An asparagine on a target helix, hydrogen-bonded to both backbone and side-chain atoms of the binder, marks this site on translation initiation factor 6 from Sulfurisphaera tokodaii. The binder is a 64-residue miniprotein. Every structure here, and every verdict on whether binding rises, falls or holds, is computed rather than measured.

Target sequence: MIIDKLTIFGTDNIGIYIFTNDKYTIVPKNLDVETIQKIQETFKTEIIQTTIAKSFLIGIFVAGNNNVILLPRNVDDEEVKKIKDIARDVRVEILDIRPTALGNIILTNSYGALIYPELSSIEFKKIKESLQIDNIEKGSIANIITVGSVGVITDKAGLVHIDTTEEELDKLSKLFRVKIDTGTVNFGSAFIHSGLIANRNGVLVGSATTGPEILRIQRAFSD

Starting binder, the first working design: MKFSEKIEKIAKKMDPELREELRVMLSDFLGQSDHAIKEILSVIAEDGGLNESIRKAAKEILES

Predicted starting complex, target first:
Amino acid sequence: MIIDKLTIFGTDNIGIYIFTNDKYTIVPKNLDVETIQKIQETFKTEIIQTTIAKSFLIGIFVAGNNNVILLPRNVDDEEVKKIKDIARDVRVEILDIRPTALGNIILTNSYGALIYPELSSIEFKKIKESLQIDNIEKGSIANIITVGSVGVITDKAGLVHIDTTEEELDKLSKLFRVKIDTGTVNFGSAFIHSGLIANRNGVLVGSATTGPEILRIQRAFSD
Amino acid sequence: MKFSEKIEKIAKKMDPELREELRVMLSDFLGQSDHAIKEILSVIAEDGGLNESIRKAAKEILES
């Protein structure tokens, strides 16, 4: 398990720029070679350099797990083609729902999903059909309805908002079928998604993340 | 005025769909410091791929 620090485009909020699963990592254009190399060495994935909706905010717009990459309704056709040409071992699907910041509204691994609750029944059904999993619910974490913003969950482990109760953690662990812990990133931020990217092979955290925070992250994602 | 109040003041002038888009995009930062909020707003304002109304709203919030 590799745990390392990263700064991208001068920010410690690295998670707004990166999506990863255990097979593929999507990053914006114009990252330097050293940054791409660190990402590849940490996650051990194929790297896809692109925009989403002509934006560099990959981590905000993209959601998914080891089975599917979900793209927002405003994705460009050339972006979809580029992703599909590389990511041949996962489904790539466009979600035709009102919100486009999928990374902030969909928290998922291969076993379960927690979804932003202010969606219509039709929109929820579209997400369920795209994920093809039965363990899917609407909800919040620590009273925050943008559930993707406050957690990172892999097929092995997860970390969520520091104010998540033990009762919530038990429910989340059953939903996602992995052990889930609480923590902070970037010197006290509870908004895990913006400061942390993880897969089964490693974790990248924003460079403001402290030693005590890293120890908690290591405990959550190791073993 | 706090950045969260500035954001809501500007957002209420927007079409409801774009208002929701902006709020969800900013959700990673609304509980964070003013510096973090300014940082994401600057990123949004300068991102040429984003909707013009969203970029303009981000710029207006930064300037208020």
């Amino acid at each position: 398990m590799i745990i390392d620090k990263l700064t991208i485009f001068g920010t410690d909020n690295i998670g707004i720029y990166i999506f990863t699963n255990d097979k593929y990592t999507i990053v914006p254009k114009n990252l330097d070679v050293e940054t791409i190399q660190k990402i590849q060495e940490t996650f051990k994935t194929e790297i896809i350099q692109t925009t989403i909706a002509k934006s560099f905010l990959i981590g905000i717009f993209v959601a998914g797990n080891n089975n599917v990459i979900l793209l927002p309704r405003n994705v460009d056709d050339e972006e979809v083609k580029k992703i599909k040409d590389i990511a041949r071992d996962v489904r790539v699907e466009i979600l035709d729902i009102r919100p486009t910041a999928l990374g902030n509204i969909i928290l998922t691994n291969s076993y379960g999903a927690l979804i932003y609750p202010e969606l219509s029944s039709i929109e929820f059904k579209k997400i369920k059909e795209s994920l093809q999993i039965d363990n899917i619910e609407k909800g919040s974490i620590a009273n925050i309805i943008t559930v993707g913003s406050v957690g990172v969950i892999t097929d092995k482990a997860g970390l969520v908002h520091i104010d998540t109760t033990e009762e919530e953690l038990d429910k989340l662990s059953k939903l996602f079928r992995v052990k889930i812990d609480t923590g902070t990133v970037n010197f006290g931020s509870a908004f895990i998604h913006s400061g942390l990217i993880a897969n089964r092979n490693g974790v990248l955290v924003g460079s403001a993340t402290t030693g005590p925070e890293i120890l908690r992250i290591q405990r959550a994602f190791s073993d | 005025m706090k950045f969260s109040e500035k954001i809501e003041k500007i957002a209420k002038k927007m079409d409801p769909e774009l208002r929701e888009e902006l709020r969800v995009m900013l959700s990673d930062f609304l509980g964070q410091s003013d510096h973090a909020i300014k940082e994401i707003l600057s990123v949004i304002a300068e991102d040429g791929g984003l909707n013009e109304s969203i970029r303009k709203a981000a710029k207006e919030i930064l300037e208020s």

Target residues are labelled as such; all others belong to the binder.

Val43, in the third helix, rests against target Leu57. Does Val43Phe bring about stronger predicted binding? No, it roughly matches the working design. The ring reaches target Tyr17 and Phe56 as well, but losses elsewhere, including Glu21's salt bridge to target Arg73, may offset this.

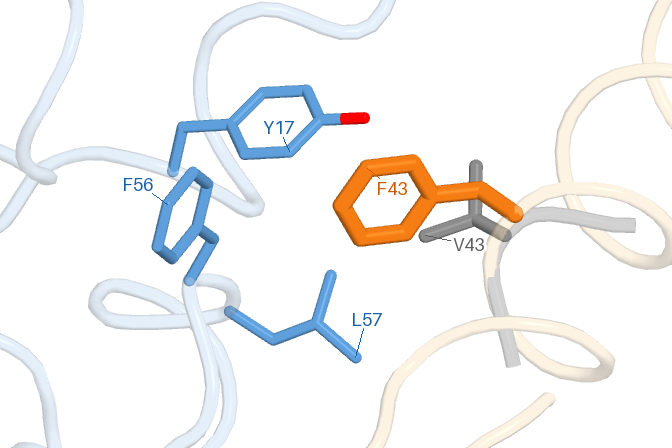
Val43Phe beside target Tyr17, Phe56 and Leu57, with the old side chain gray, the new one orange and target residues blue. Only one of the repeated predictions is pictured each time, with dashes for its possible hydrogen bonds; only those that persist from model to model count as bonds in the text.

Met25 grazes target Leu57, Ile60 and Phe61, and Val43 meets target Leu57. Is my colleague right to expect poorer binding from Met25Ile + Val43Phe? No, predicted binding is comparable. Ile25 lies against target Phe61, and Phe43 against target Tyr17 and Leu57, but Glu21 and Glu39 lose polar contacts, perhaps an even trade.

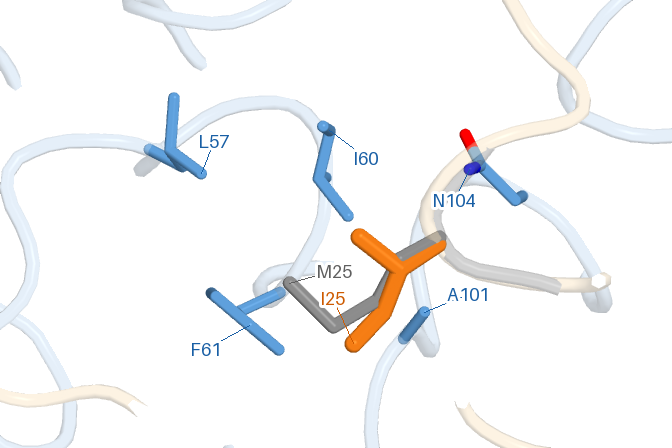
Met25Ile beside target Leu57, Ile60 and Phe61.

Phe29, in a loop, covers target Asn13 and Ile16. Can you tell me whether Phe29Leu damages the interface? Yes, predicted binding suffers. Leucine leaves those residues and only brushes target Phe191, suggesting that this patch needs the ring's reach.

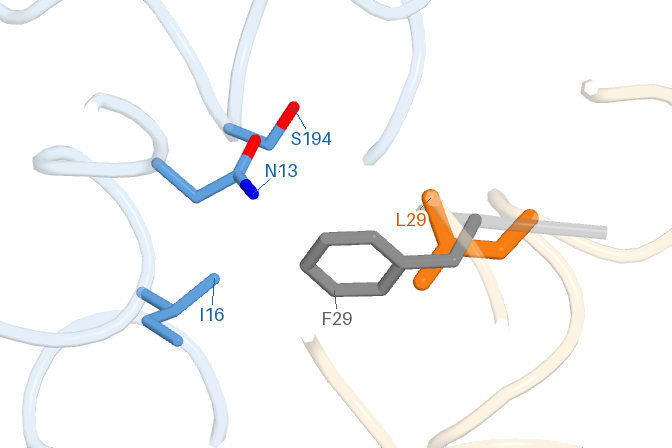
Phe29Leu beside target Asn13, Ile16 and Ser194.

Asp47, in the third helix, hydrogen-bonds to target Ser55. Can Asp47His be regarded as beneficial? No, it is predicted to be inconsequential. Histidine contacts target Ser55 and Phe56 and bonds to the latter's backbone, apparently replacing one polar attachment with another.

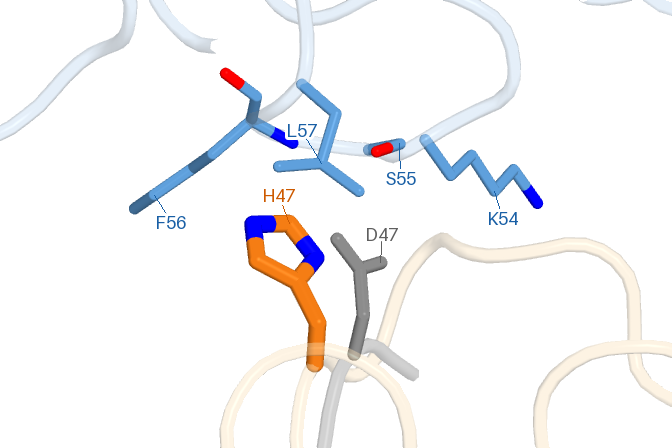
Asp47His beside target Lys54, Ser55 and Phe56.

Loop residue Asp28 hydrogen-bonds to target Ser149 and His193. Is the Asp28Tyr candidate predicted to bind more tightly? No, about as tightly. Tyrosine bonds to target His193 and the backbone of target Gly59, and reaches target Ile16 and Ile60. Polar contacts lost along the binder's second helix may cancel the gain.

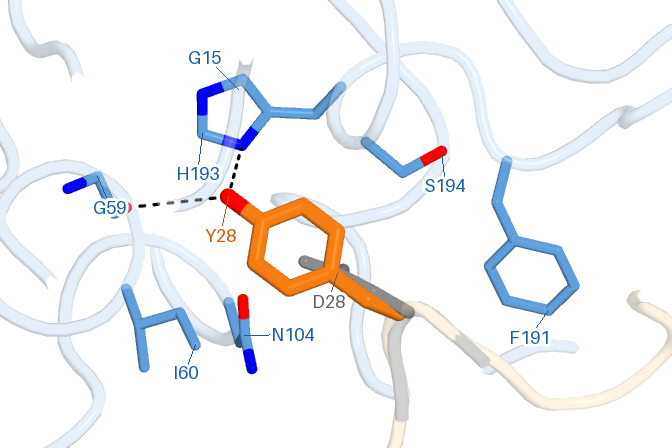
Asp28Tyr beside target Gly59, Ile60 and His193.

Asp28 bonds to target Ser149 and His193, while Gly31 skims target Phe191. Does Asp28Arg + Gly31Phe strengthen predicted binding? No, it probably weakens. Arginine bonds extensively to the target backbone, and Phe31 covers target Ile144 and Phe191. Enclosing a charge may cost more than these contacts repay, though either edit could be responsible.

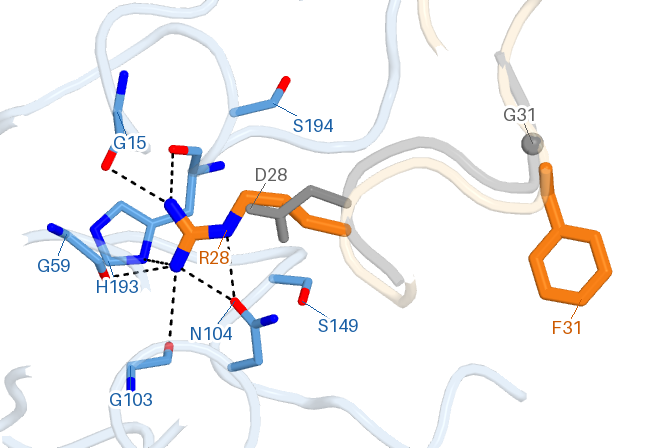
Asp28Arg + Gly31Phe with target Gly15, Gly59, Asn104 and His193.

Gly49 lies loosely by target Ala53, Lys54 and Ser55, and Asp28 holds target Ser149 and His193. My colleague expects Asp28Tyr + Gly49Trp to bind more poorly; do you agree? Yes, so it is predicted. The binder adopts a different pose, with Trp49 on target Arg73 and Tyr28 on target Pro99, Ile105 and Tyr116. Since Asp28Tyr alone is neutral, tryptophan in place of a flexible loop glycine is the likely cause.

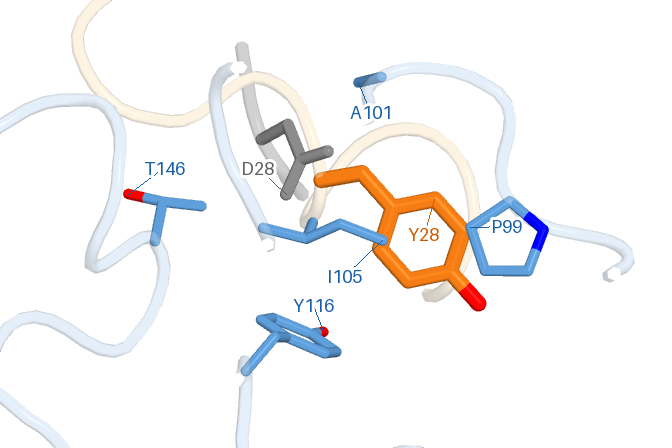
Asp28Tyr beside target Pro99, Ile105 and Tyr116, with the old binder laid onto the new pose.

Would Asp28Leu, which removes the carboxylate bonded to target Ser149 and His193, damage the interface? No, predicted binding benefits, and this candidate becomes the working design. Leucine nestles among target Ile60, Asn104, Ser149, His193 and Ser194, while Met25 settles onto target Ile60. Despite its polar lining, the pocket seems to prefer a medium, uncharged side chain, which is cheaper to remove from water.

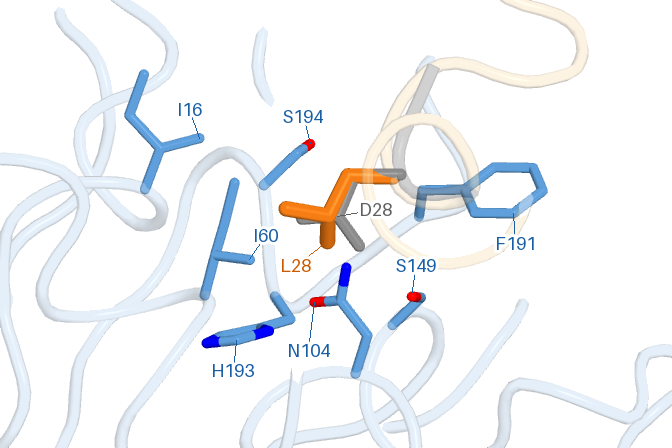
Asp28Leu beside target Ile60, Asn104, Ser149 and His193.

Glu17 now forms a salt bridge with target Arg73 and touches target Arg98, while Ile40 just reaches target Ile16. Can Glu17Trp + Ile40Trp be considered beneficial? No, it is predicted to be highly detrimental. Trp17 meets target Arg98 and Pro99, and Trp40 meets target Ile16, Leu57 and Ile60, but the salt bridges from positions 17 and 20 vanish. Lost charge pairing, excess bulk or both may be responsible.

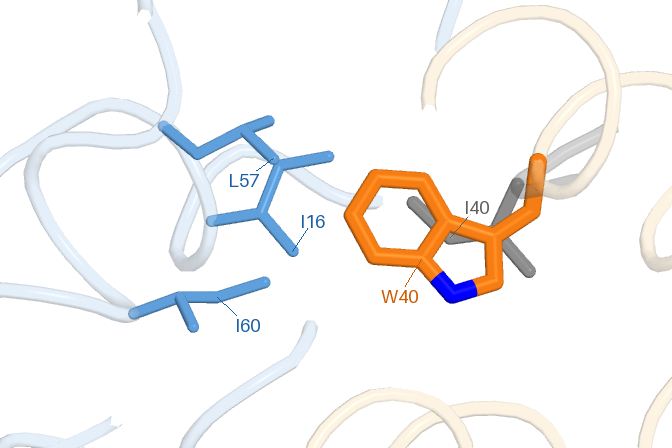
Ile40Trp beside target Ile16, Leu57 and Ile60.

Asp47 bonds to target Ser55 and Phe56, and loop residue Leu50 leans on target Leu57 and Phe61. Is Asp47Gln + Leu50Asn predicted to bind more tightly? Yes, and both edits are carried forward. Gln47 lies on target Phe56, its backbone bonding to target Ser55. Asn50 pairs backbones with target Ala53 and hydrogen-bonds to target Asn74. These target loops plausibly suit polar partners, though neither edit is tested alone.

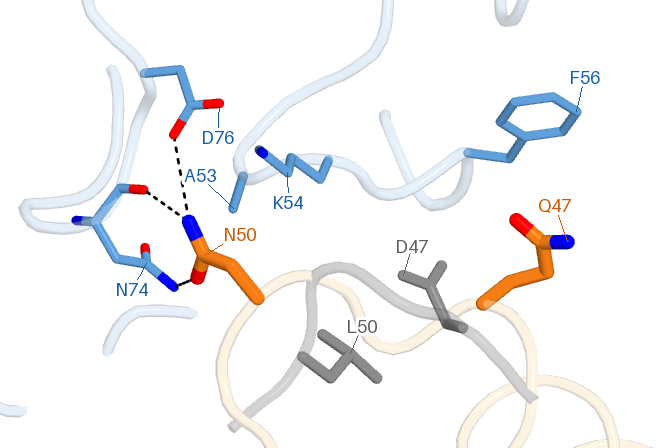
Asp47Gln + Leu50Asn beside target Ala53, Phe56 and Asn74, with the old binder laid onto the new pose.

Val24, in the second helix, touches target Ile105, Tyr116 and Thr146. Does Val24His bring about stronger predicted binding? No, it matches the working design. Histidine bonds to target Tyr116 and exchanges target Thr146 for target Pro99, seemingly shifting contacts without net benefit.

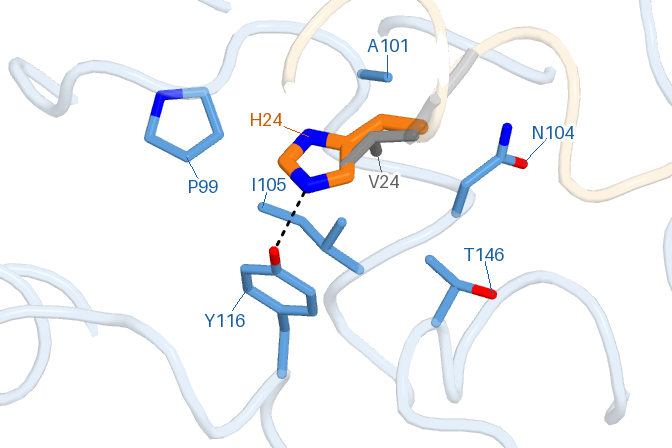
Val24His beside target Pro99, Ile105 and Tyr116.

Leu28 fills the pocket by target His193, and Gln47 rests on target Phe56. Is it true, as my colleague predicts, that Leu28Phe + Gln47Met binds more poorly? Yes, the computation agrees. Met47 retains target Phe56, but Phe28 gives up target Asn104, Ser149 and His193 for target Ile16 and Phe191. The ring may fit less well, although its effect is not isolated.

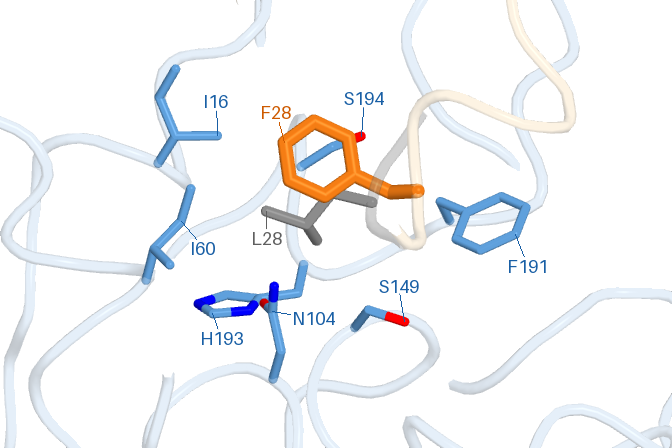
Leu28Phe beside target Ile16, Ile60, Phe191 and His193.

Glu21 hydrogen-bonds to target Thr100, and Val24 touches target Ile105, Tyr116 and Thr146. Could you say whether Glu21Asn + Val24Leu damages the interface? No, predicted binding improves slightly, and both edits are kept. Asn21 bonds to the backbone of target Arg98 and Thr100, while Leu24 fits against target Pro99, Ile105 and Tyr116. Either the amide's bonding or leucine's nonpolar fit could supply the gain.

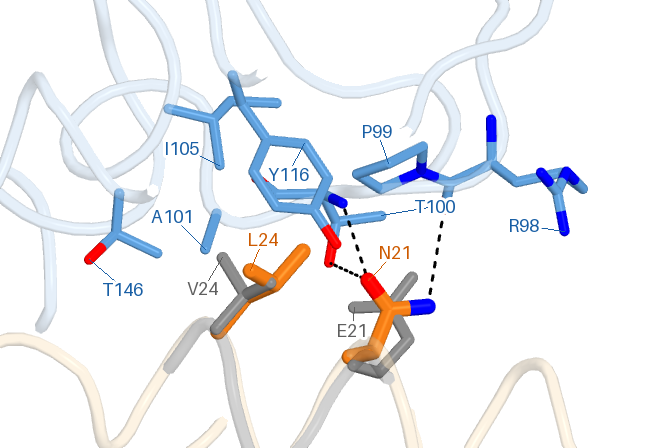
Glu21Asn + Val24Leu beside target Arg98, Thr100, Ile105 and Tyr116.

Loop residue Leu30 makes only glancing contact with target Phe191. Can Leu30Arg be regarded as beneficial? Yes, it brings a slight predicted gain and joins the working design. Arginine lies against that ring, perhaps helped by its length and the attraction between a cation and an aromatic face.

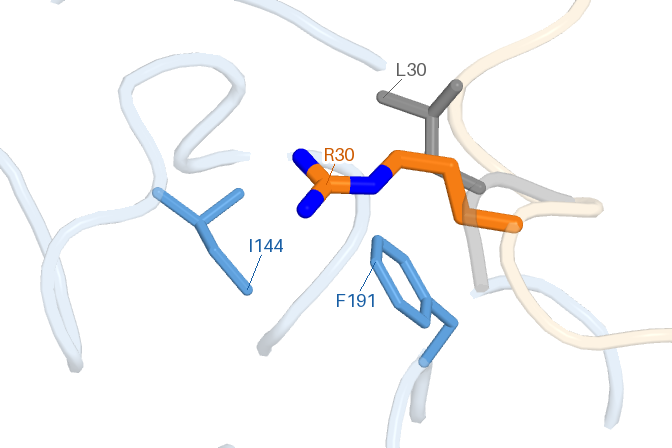
Leu30Arg beside target Ile144 and Phe191.

Ile44 grazes target Leu57, and Gln47 contacts target Phe56. Is Ile44Val + Gln47Tyr predicted to bind more tightly? No, less tightly. Both positions keep these partners, but Phe29 loses target Ile16 and Arg30 loses target Phe191. The cost may therefore arise in the binder's loop, and cannot be assigned to one edit.

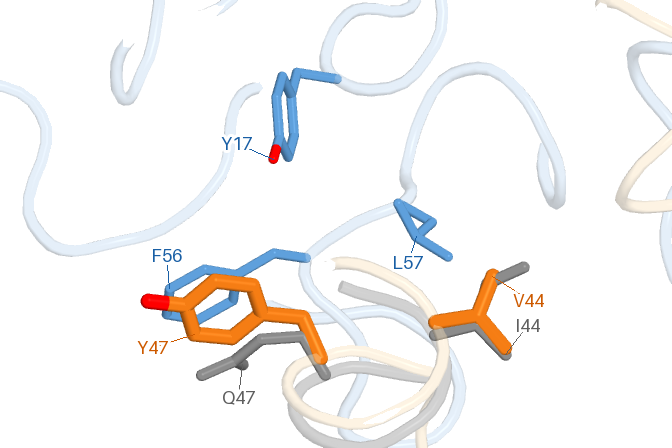
Ile44Val + Gln47Tyr beside target Tyr17, Phe56 and Leu57.

Neither Ile7, in the first helix, nor Glu39, in the third, now has a lasting target contact. Does Ile7Val + Glu39Met strengthen predicted binding? No, it stays level. Val7 remains uninvolved, and Met39 touches target Thr11, apparently to little effect.

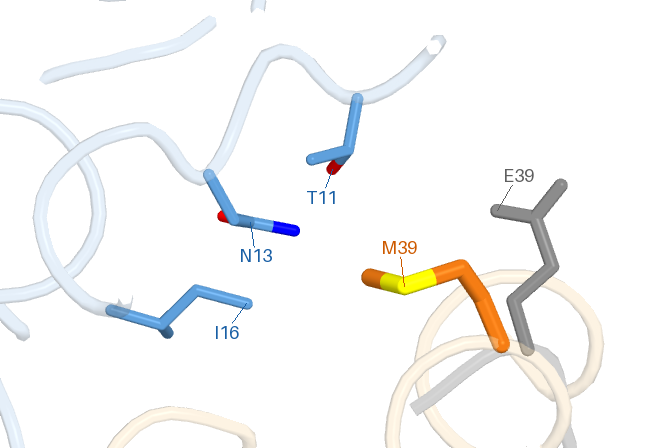
Glu39Met beside target Thr11, Asn13 and Ile16.

Ala45, like Glu39 in the same helix, lacks a steady target partner. Is my colleague right to expect poorer binding from Glu39Met + Ala45Val? No, predicted binding is comparable. Neither new side chain engages the target. Gln47 gains a bond to target Tyr17 while Asn50 releases target Asn74, changes that may balance.

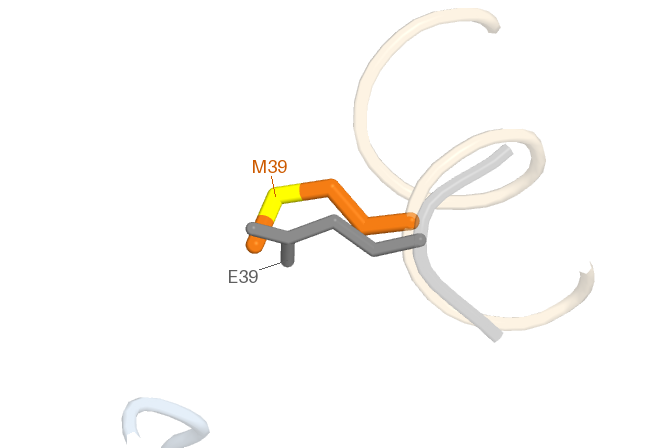
Glu39Met, with no target residue near enough to draw.

Arg55, in the fourth helix, makes no persistent target contact. Would you be able to tell me whether Arg55Lys damages the interface? No, predicted binding holds, and the working design stays unchanged. Lysine keeps the charge and is equally uninvolved, which likely explains the tolerance.

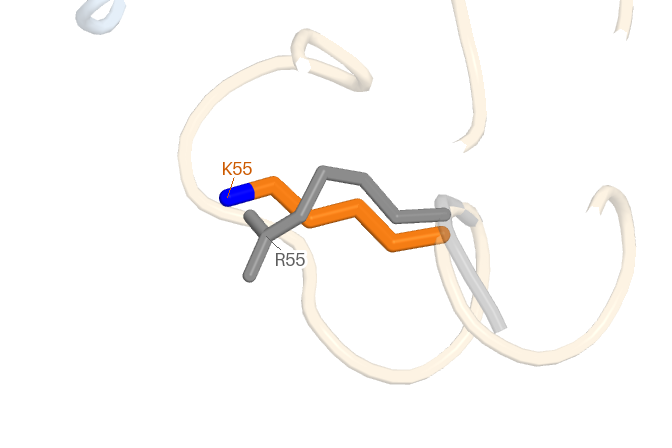
Arg55Lys, with no target residue near enough to draw.

The best design carries Glu21Asn + Val24Leu + Asp28Leu + Leu30Arg + Asp47Gln + Leu50Asn. It is predicted to bind far better than the starting binder, with a confidently modelled interface.

Final sequence: MKFSEKIEKIAKKMDPELRENLRLMLSLFRGQSDHAIKEILSVIAEQGGNNESIRKAAKEILES

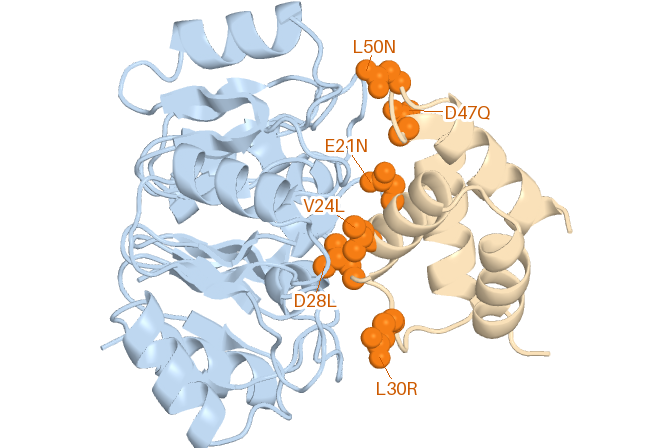
The final complex, with the target pale blue, the binder pale orange and side chains that differ from the start as orange spheres.

The predictions favor a nonpolar center with polar attachments around it. The center consists of leucine at 28 in the pocket by target Ile60, Asn104 and His193, phenylalanine at 29 over target Asn13 and Ile16, and an aliphatic residue at 24 against target Ile105 and Tyr116. Around it, they favor Gln47 together with Asn50 along the target loops bearing Phe56 and Asn74. Smaller gains come from Arg30 on target Phe191 and from Asn21, introduced with Leu24, on the target backbone. Glu20's salt bridge to target Arg98 appears worth preserving.

The predictions disfavor shrinking Phe29 to leucine and, in the combinations tried, tryptophan at 17, 40 or 49, phenylalanine or probably arginine at 28, and methionine or tyrosine at 47. Enlarging Val43 or editing residues off the interface brings no predicted gain, and added contacts often fail to help when existing ones are lost in exchange.